Nanobody Design Against a Sugar Phosphotransferase EIIA Protein

The surface covered by this binder is formed by helices, loops and a little strand, and it mixes hydrophobic side chains with charged and polar ones. It belongs to the EIIA 2 protein of a phosphoenolpyruvate-dependent sugar phosphotransferase system from Selenomonas. All structures and binding outcomes here are computer predictions, not measurements.

Target sequence: MFHENQIVFLEDSFSSKNEVIHHLTHRENSAVRDADQYERDVLEREASFATYTIDGVAMPHAKSEGVSTPFVAFARLKTPVRWGTEEGEDARMVFLIGVPKVGSTADNNLHLKILAALSKKLIHDEFRAQLSTANSTKDIYALLQEIEGAF

Starting nanobody: DVQLVESGGGLVHPGGSLRLSCAASGRTSDIPTMGWFRQAPGKDREFVAAIKWIGDKTYYADSVQGRFTISRDNDKNSVYLQMNSLKPEDTAVYYCAAGEILLGGFDEDEVNYWGRGTQVTVSS

Computed backbone of the complex, before any changes:
């Protein structure tokens, strides 16, 4: 579910979270069979309640017919992007999560399990600091592999 | 597992106040977010308010912003909803909700644990 090719350091300046979501949902990803549908579903969920969490971290996600297998992608942004509704809620680290919709997998609650597993790590200042200061995608991948055993 | 027990519901006149309480027990260390939803007769259950255990970040539905205040007592693993300036439209069963997901507000589908609910009735 975690793959190093789904870890990216983005140097681009984005003007909105919707631009970031568009970029990430359309990156090459074998788990995504319909990027336009997946993007729409992620944007719809984001519009309900912004997925800003804490300390510069956002978790845009969706259950989507455009997703064929569960995945977690990670992006670190050079320039933070407003993600929450309050001043200071700018994201620099973005976890993009996708799971197949109900009826295409055996586990209807898989998205909740993924989000919960990420949340259990992200509440720790040390874990967020390691992600923020890592110098390579391999280092990020190693940190994220600590989560995968929960599945 | 986590169990949620609500209290403090009742009957109140328009313009009045009520304070709801929700006590959480069990594996509460895995619960970064708690909050409240409500369901009026014949309507879908809707988000009211949420609070993260980290910091003092709170979130409110537009319909209650400025009238309701959510707070948390970490020592008692409890959340509270102070409801002021109550209106007949606030009449509903209020459900305590807890999520294992570190998000500010949450969709109903993202709630992991629900209480049984407590009735709030605002009537002349």
């Amino acid at each position: 579910m975690f793959h190093e090719n789904q870890i990216v350091f983005l140097e681009d300046s984005f003007s909105s979270k919707n631009e970031v979501i568009h970029h990430l949902t359309h990156r090459e990803n074998s788990a995504v069979r319909d990027a336009d549908q997946y993007e729409r579903d992620v944007l719809e969920r984001e519009a309900s309640f912004a997925t800003y969490t804490i300390d510069g971290v956002a978790m845009p996600h969706a259950k989507s017919e455009g997703v064929s297998t569960p995945f977690v992608a990670f992006a670190r942004l050079k320039t933070p992007v407003r993600w929450g509704t309050e001043e200071g809620e700018d994201a620099r680290m973005v976890f993009l999560i996708g799971v197949p919709k109900v009826g295409s997998t055996a586990d209807n609650n898989l998205h909740l399990k993924i989000l919960a597993a990420l949340s259990k790590k992200l509440i720790h200042d040390e874990f967020r600091a390691q992600l923020s200061t890592a110098n390579s995608t391999k280092d990020i991948y190693a940190l994220l592999q600590e989560i995968e055993g929960a599945f | 597992d986590v169990q949620l027990v609500e209290s403090g519901g009742g009957l109140v006149h328009p313009g009045g106040s009520l304070r709801l309480s929700c006590a959480a027990s069990g594996r509460t260390s895995d619960i970064p977010t708690m909050g409240w939803f409500r369901q009026a007769p014949g309507k879908d259950r809707e988000f009211v308010a949420a609070i993260k255990w980290i910091g003092d970040k709170t979130y409110y539905a537009d319909s209650v912003q400025g009238r309701f205040t959510i707070s948390r007592d970490n020592d008692k693993n409890s959340v509270y909803l102070q409801m002021n300036s109550l209106k007949p439209e606030d009449t509903a069963v209020y459900y305590c909700a807890a999520g294992e997901i570190l998000l500010g507000g949450f969709d109903e589908d993202e709630v992991n644990y629900w209480g049984r609910g407590t009735q709030v009735t605002v009537s002349s």

Residues are numbered sequentially along each chain, not by an antibody scheme. At the start, the binder's CDR3 loop lays Ile101, Leu102 and Leu103 against the target, while its Asp107 and Glu110 form salt bridges with target Arg45. Each mutant is built on the best design so far, called the baseline, and compared with it.

In mutant E100M, predicted binding to the target is preserved. Glutamate and methionine at this CDR3 position both only graze the target's Ala116 and Ser119, so neither has much direct hold. Binder Ile101 loses contact with target Leu112, and the baseline stays as it is.

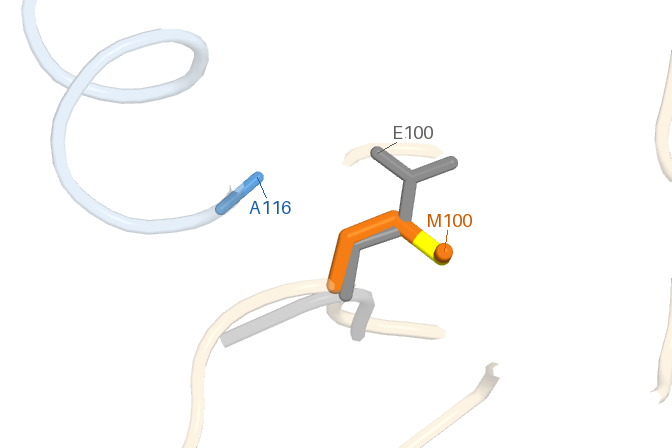
E100M near target Ala116, with the old side chain gray, the new one orange and the target blue. Dashes in these pictures mark polar contacts in a single prediction; the text goes by what most predictions agree on, which may be fewer bonds.

Per the model, I54V in CDR2 probably leaves recognition of the target intact. The binder's isoleucine rests against target Ile123, whereas valine, one carbon smaller, makes no lasting contact. That contact seems to matter little, and the replacement is not kept.

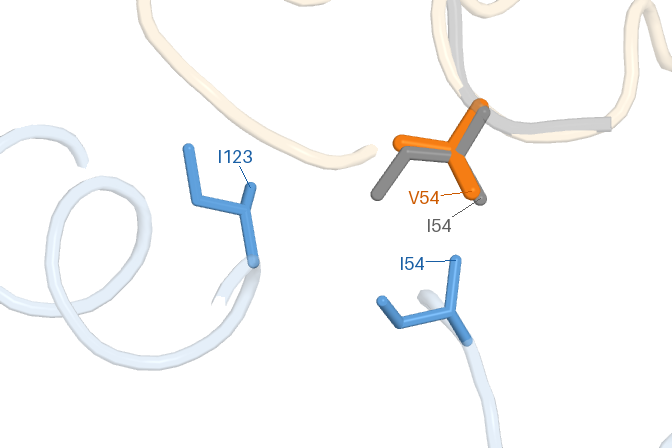
I54V with target Ile54 and Ile123.

The W53I, L103M variant is predicted to be a stronger binder than the baseline. Neither side chain at CDR2 position 53 holds a steady contact. Met103 keeps leucine's packing on the target's Thr51 and Met59 and also reaches its His61 and Leu115. Hydrogen bonds appear between binder Tyr59 and target Glu89, and between the backbones of binder Gly104 and target Tyr52. The credit cannot be divided here, and both replacements enter the baseline.

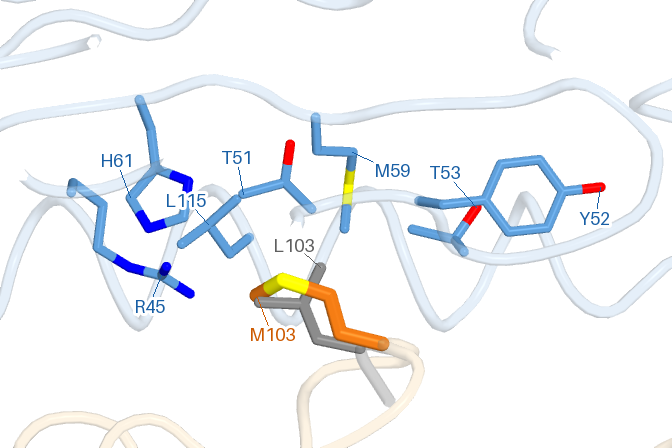
L103M with target Thr51, Met59, His61 and Leu115.

Relative to this baseline, I54F with F106I is likely detrimental to binding. The binder's Ile54 lies against the target's own Ile54 and Ile123, but phenylalanine keeps only the former. CDR3 position 106 skims target Phe49 before and after. The new hydrogen bonds from binder Tyr59 and Gly104 disappear, perhaps because the changed shapes shift the loops. The pair is dropped.

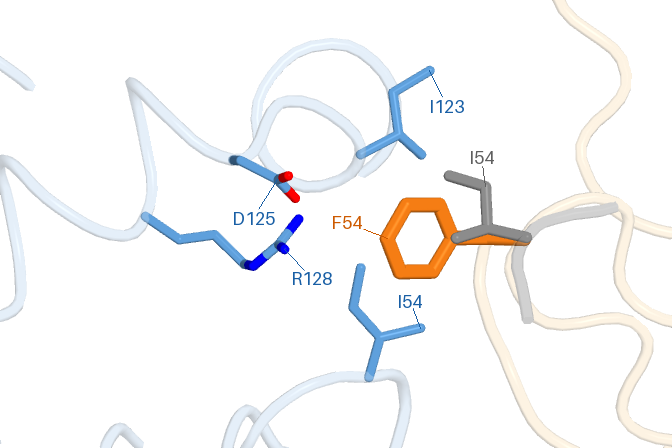
I54F with target Ile54, Ile123, Asp125 and Arg128.

If the binder takes on L102Y and F106I, its engagement with the target will likely be severely impaired. No reliable bound arrangement emerges, so the new contacts are unknown. In the baseline, Leu102 nestles among the target's Ile54, Ser119 and Ile123, with a backbone hydrogen bond to Ser119. Tyrosine may be too bulky for that space, although F106I could share the blame. Neither is kept.

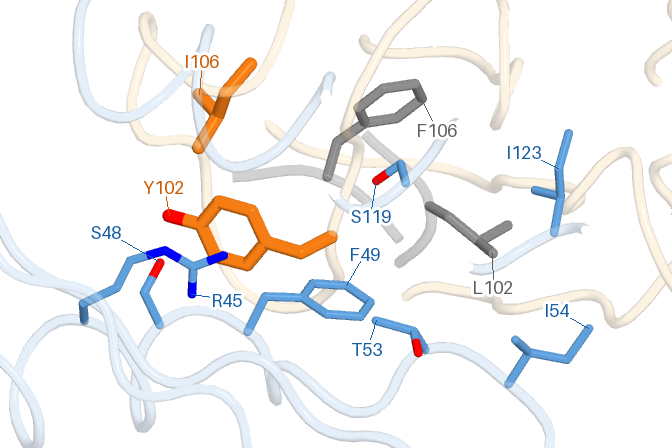
L102Y and F106I laid onto the earlier design's pose, with target Phe49, Ile54, Ser119 and Ile123.

In mutant I101F, F106L, predicted binding is diminished. Phe101 covers the target's Leu112 and Leu115 as isoleucine does, and Leu106 only brushes its Phe49. Binder Lys57 gains a salt bridge to target Glu86, but the hydrogen bonds from binder Tyr59 and Gly104 are lost. The mutant is set aside. Every replacement of Phe106 so far accompanies a decline, though none is tested alone.

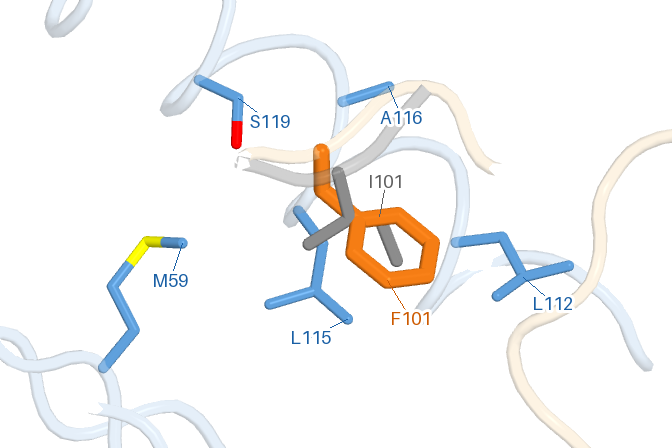
I101F with target Met59, Leu112 and Leu115.

Per the model, L102P with D109E probably impairs recognition. Proline still touches target Ser119, but loses leucine's packing on the target's Ile54 and Ile123 and the backbone hydrogen bond to Ser119. Its ring has little reach and leaves no backbone NH to donate. Glu109, in CDR3, gains a backbone hydrogen bond to target His111, which apparently cannot compensate. The baseline stands.

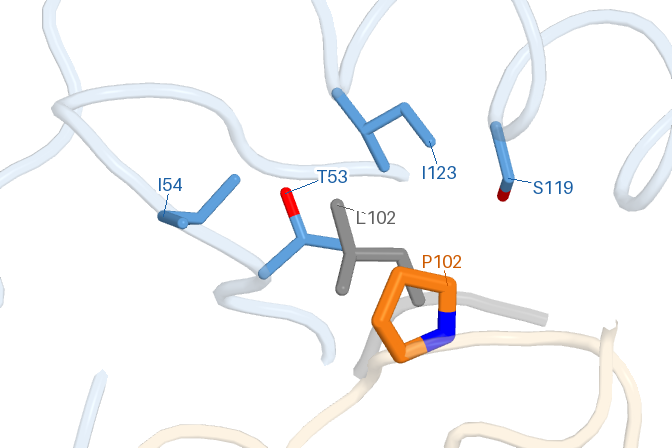
L102P with target Thr53, Ile54, Ser119 and Ile123.

The Y59F, D107N variant is predicted to be about equal to the baseline in binding. Removing the hydroxyl of Tyr59, in CDR2, removes its hydrogen bond to target Glu89. Asn107 gives up aspartate's packing on target Arg45 but still hydrogen-bonds to target Ser48, as an amide can. The Glu89 bond thus looks dispensable, and the baseline is unchanged.

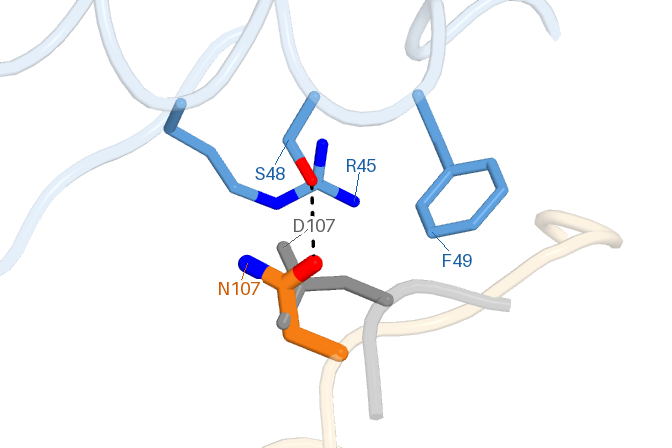
D107N with target Arg45, Ser48 and Phe49.

Together, F106D and E110Y are likely highly detrimental to binding, and no dependable complex is modelled. In the baseline, Glu110 forms a salt bridge with target Arg45 and a hydrogen bond with target His61. Tyrosine cannot supply that charge, while Asp106 introduces one where an aromatic ring lay near target Phe49. Either could be responsible, and both are discarded.

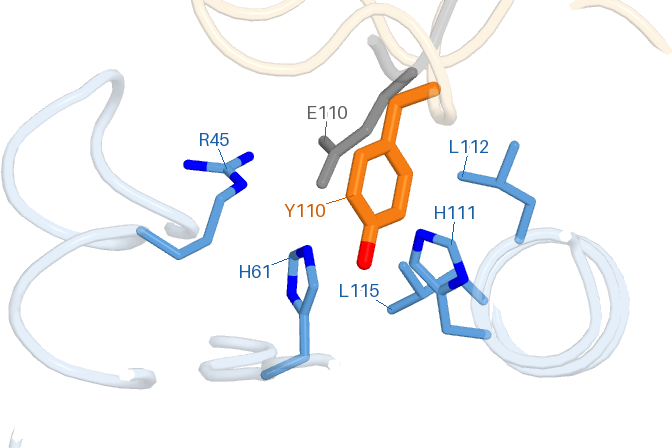
E110Y laid onto the earlier design's pose, with target Arg45, His61 and Leu112.

If the binder takes on P32L, its engagement will likely be enhanced. Pro32, in CDR1, has no stable contact, whereas leucine reaches the target's Ser119 and Ile123, plausibly extending the patch that binder Leu102 covers. The binder's Lys57 and Asp109 also gain salt bridges to the target's Glu86 and Lys63, respectively. The hydrogen bonds from binder Tyr59 and Gly104 vanish, so their loss need not be harmful. P32L joins the baseline.

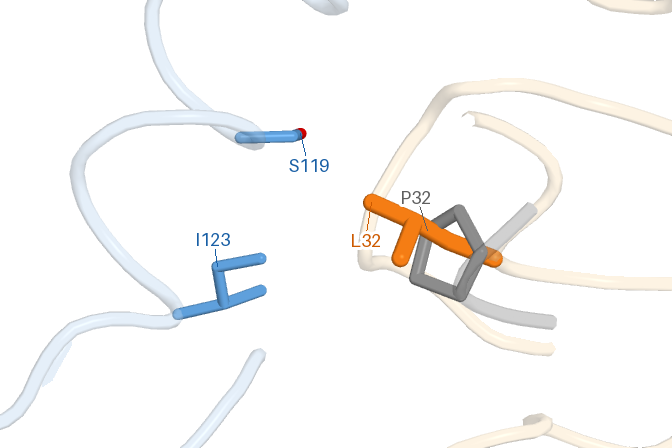
P32L with target Ser119 and Ile123.

In mutant D107L, D109L, predicted binding is diminished. Leu107 lies against the target's Arg45, Ser48 and Phe49, but forfeits the salt bridge to Arg45 and the hydrogen bond to Ser48. Leu109 loses the salt bridge to target Lys63 and the backbone bond to target His111. Hydrophobic contact seems a poor substitute along this polar stretch, so the aspartates stay.

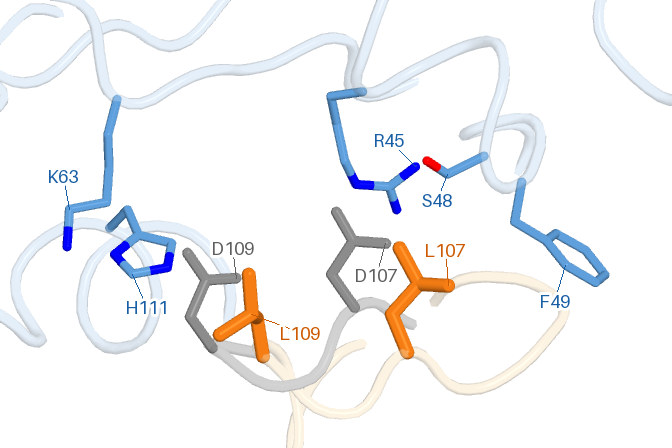
D107L and D109L with target Arg45, Ser48, Lys63 and His111.

Per the model, D30Q with L32T probably impairs recognition greatly. Asp30, in CDR1, forms a salt bridge with target Lys120, which neutral glutamine only grazes. The smaller, more polar Thr32 leaves target Ser119 and scarcely reaches target Ile123. CDR1 thus loosens both its ionic and its hydrophobic hold, and the mutant is rejected.

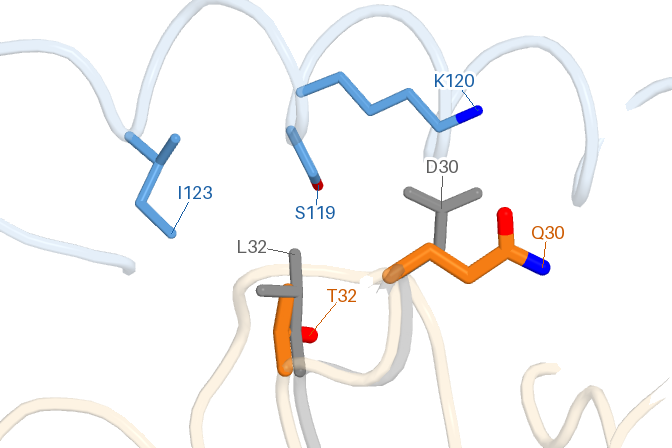
D30Q and L32T with target Ser119, Lys120 and Ile123.

The M103L variant is predicted to be a stronger binder than the baseline. Restoring leucine keeps the packing on the target's Thr51 and Met59 and gives up methionine's reach to its His61 and Leu115. The contacts do not explain the gain, though a less flexible side chain may cost less to hold in place. Leu103 is carried forward, and the result suggests that W53I may have driven the earlier joint improvement.

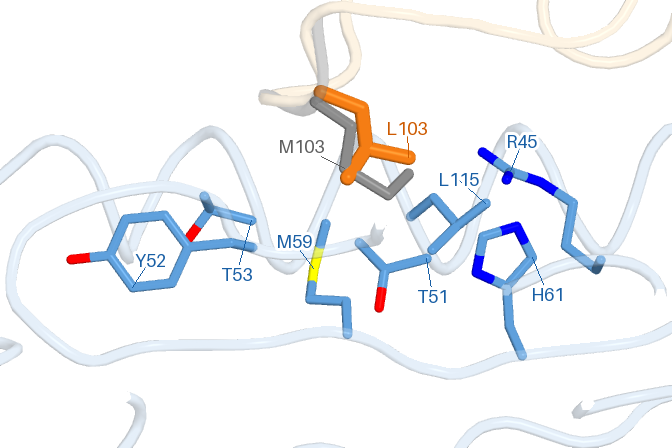
M103L with target Thr51, Met59, His61 and Leu115.

Relative to the baseline, G55D with I101R is likely beneficial for binding. Asp55, in CDR2, lightly touches target Ile54 where glycine had no steady contact, and the binder's Ile54 regains its packing on that residue. Arg101 keeps contact with target Leu115, presumably through its aliphatic stem, but loses target Leu112 and brings a like charge near target Arg45. These contacts give no clear reason for the gain, and neither replacement can be credited alone. Both enter the baseline.

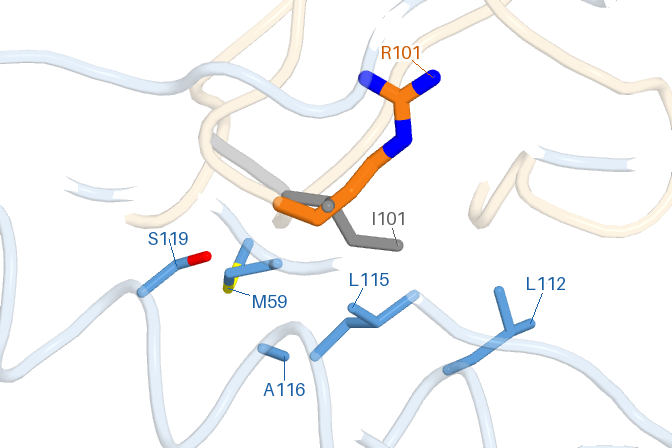
I101R with target Met59, Leu112 and Leu115.

If the binder takes on E100N, its engagement will likely be sharply impaired. Both side chains merely skim the target's Ala116 and Ser119, and glutamate also its Leu115, so direct contacts explain little. Methionine was tolerated here before Arg101 arrived. Glutamate may now balance that neighboring charge, or the shorter asparagine may support the loop less well than either longer residue. Glu100 is retained.

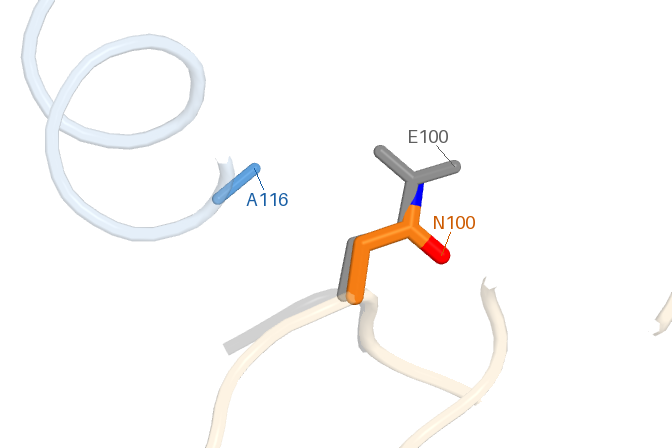
E100N near target Ala116.

In mutant L32I, L103V, predicted binding is diminished. Ile32 only brushes the target's Ser119 and Ile123, where leucine sits firmly, while Val103 still meets its Thr51 and Met59. Both new residues branch at the beta carbon and may fit less well than leucine, whose branch lies farther out. Neither is adopted.

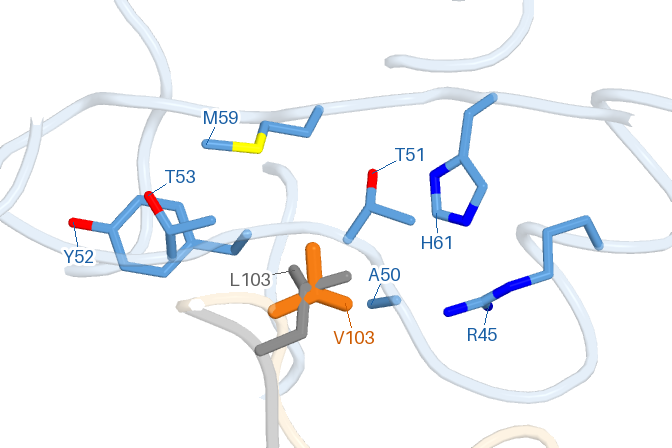
L103V with target Thr51, Tyr52 and Met59.

Per the model, D30Y with L103T probably impairs recognition greatly. Tyr30 lies against target Lys120 but cannot form the salt bridge. Thr103 keeps contact with the target's Thr51 and Met59, yet brings a hydroxyl into a site that leucine fills with hydrocarbon. The effects cannot be separated, although both mutants lacking Asp30 fare very poorly. The baseline stands.

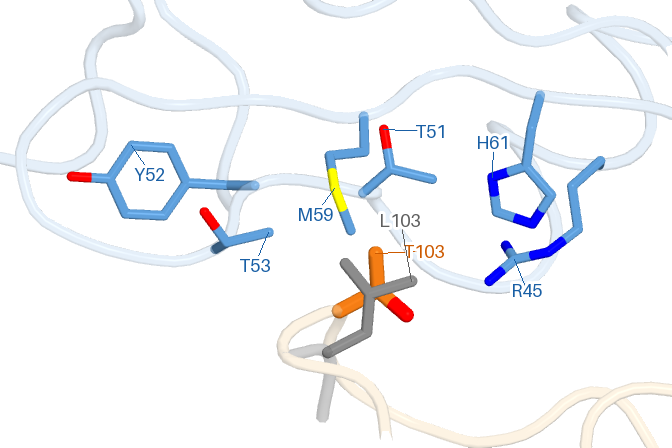
L103T with target Thr51, Thr53 and Met59.

The best design overall carries P32L, W53I, G55D and I101R. It is predicted to bind far better than the starting nanobody, with a confidently modelled interface.

Final nanobody: DVQLVESGGGLVHPGGSLRLSCAASGRTSDILTMGWFRQAPGKDREFVAAIKIIDDKTYYADSVQGRFTISRDNDKNSVYLQMNSLKPEDTAVYYCAAGERLLGGFDEDEVNYWGRGTQVTVSS

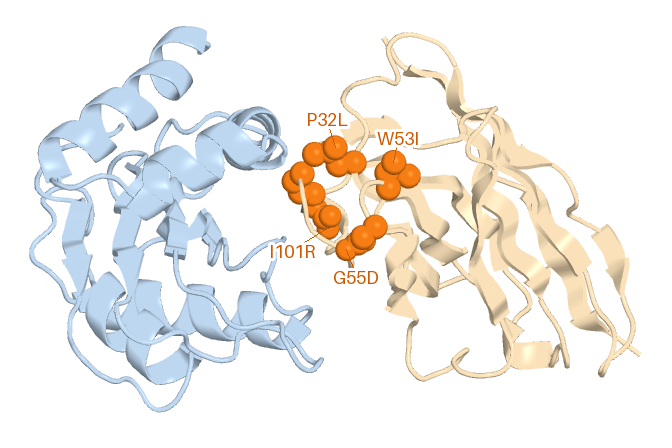
The final complex, with the target pale blue, the binder pale orange and the side chains that differ from the start as orange spheres.

The predictions favor a binder with leucines at the center of the interface. Binder Leu32 and Leu102 cover the target's Ser119 and Ile123, with Leu102 also donating or accepting a backbone hydrogen bond to Ser119, and binder Leu103 rests on the target's Thr51 and Met59. Around them, the predictions favor complementary charges: binder Asp30 for target Lys120, Asp107 and Glu110 for target Arg45, Asp109 for target Lys63, and Lys57 for the target's Glu86 and Glu89. Binder Glu100 and Phe106 are worth keeping despite their slight contacts, and Ile53, Asp55 and Arg101 belong to the favored design without a proven individual role. The changes to avoid, mostly judged from paired replacements, are tyrosine or proline at binder position 102, beta-branched residues at 32 or 103, asparagine at 100, and hydrophobic or aromatic substitutes for the acids that face the target's positive charges.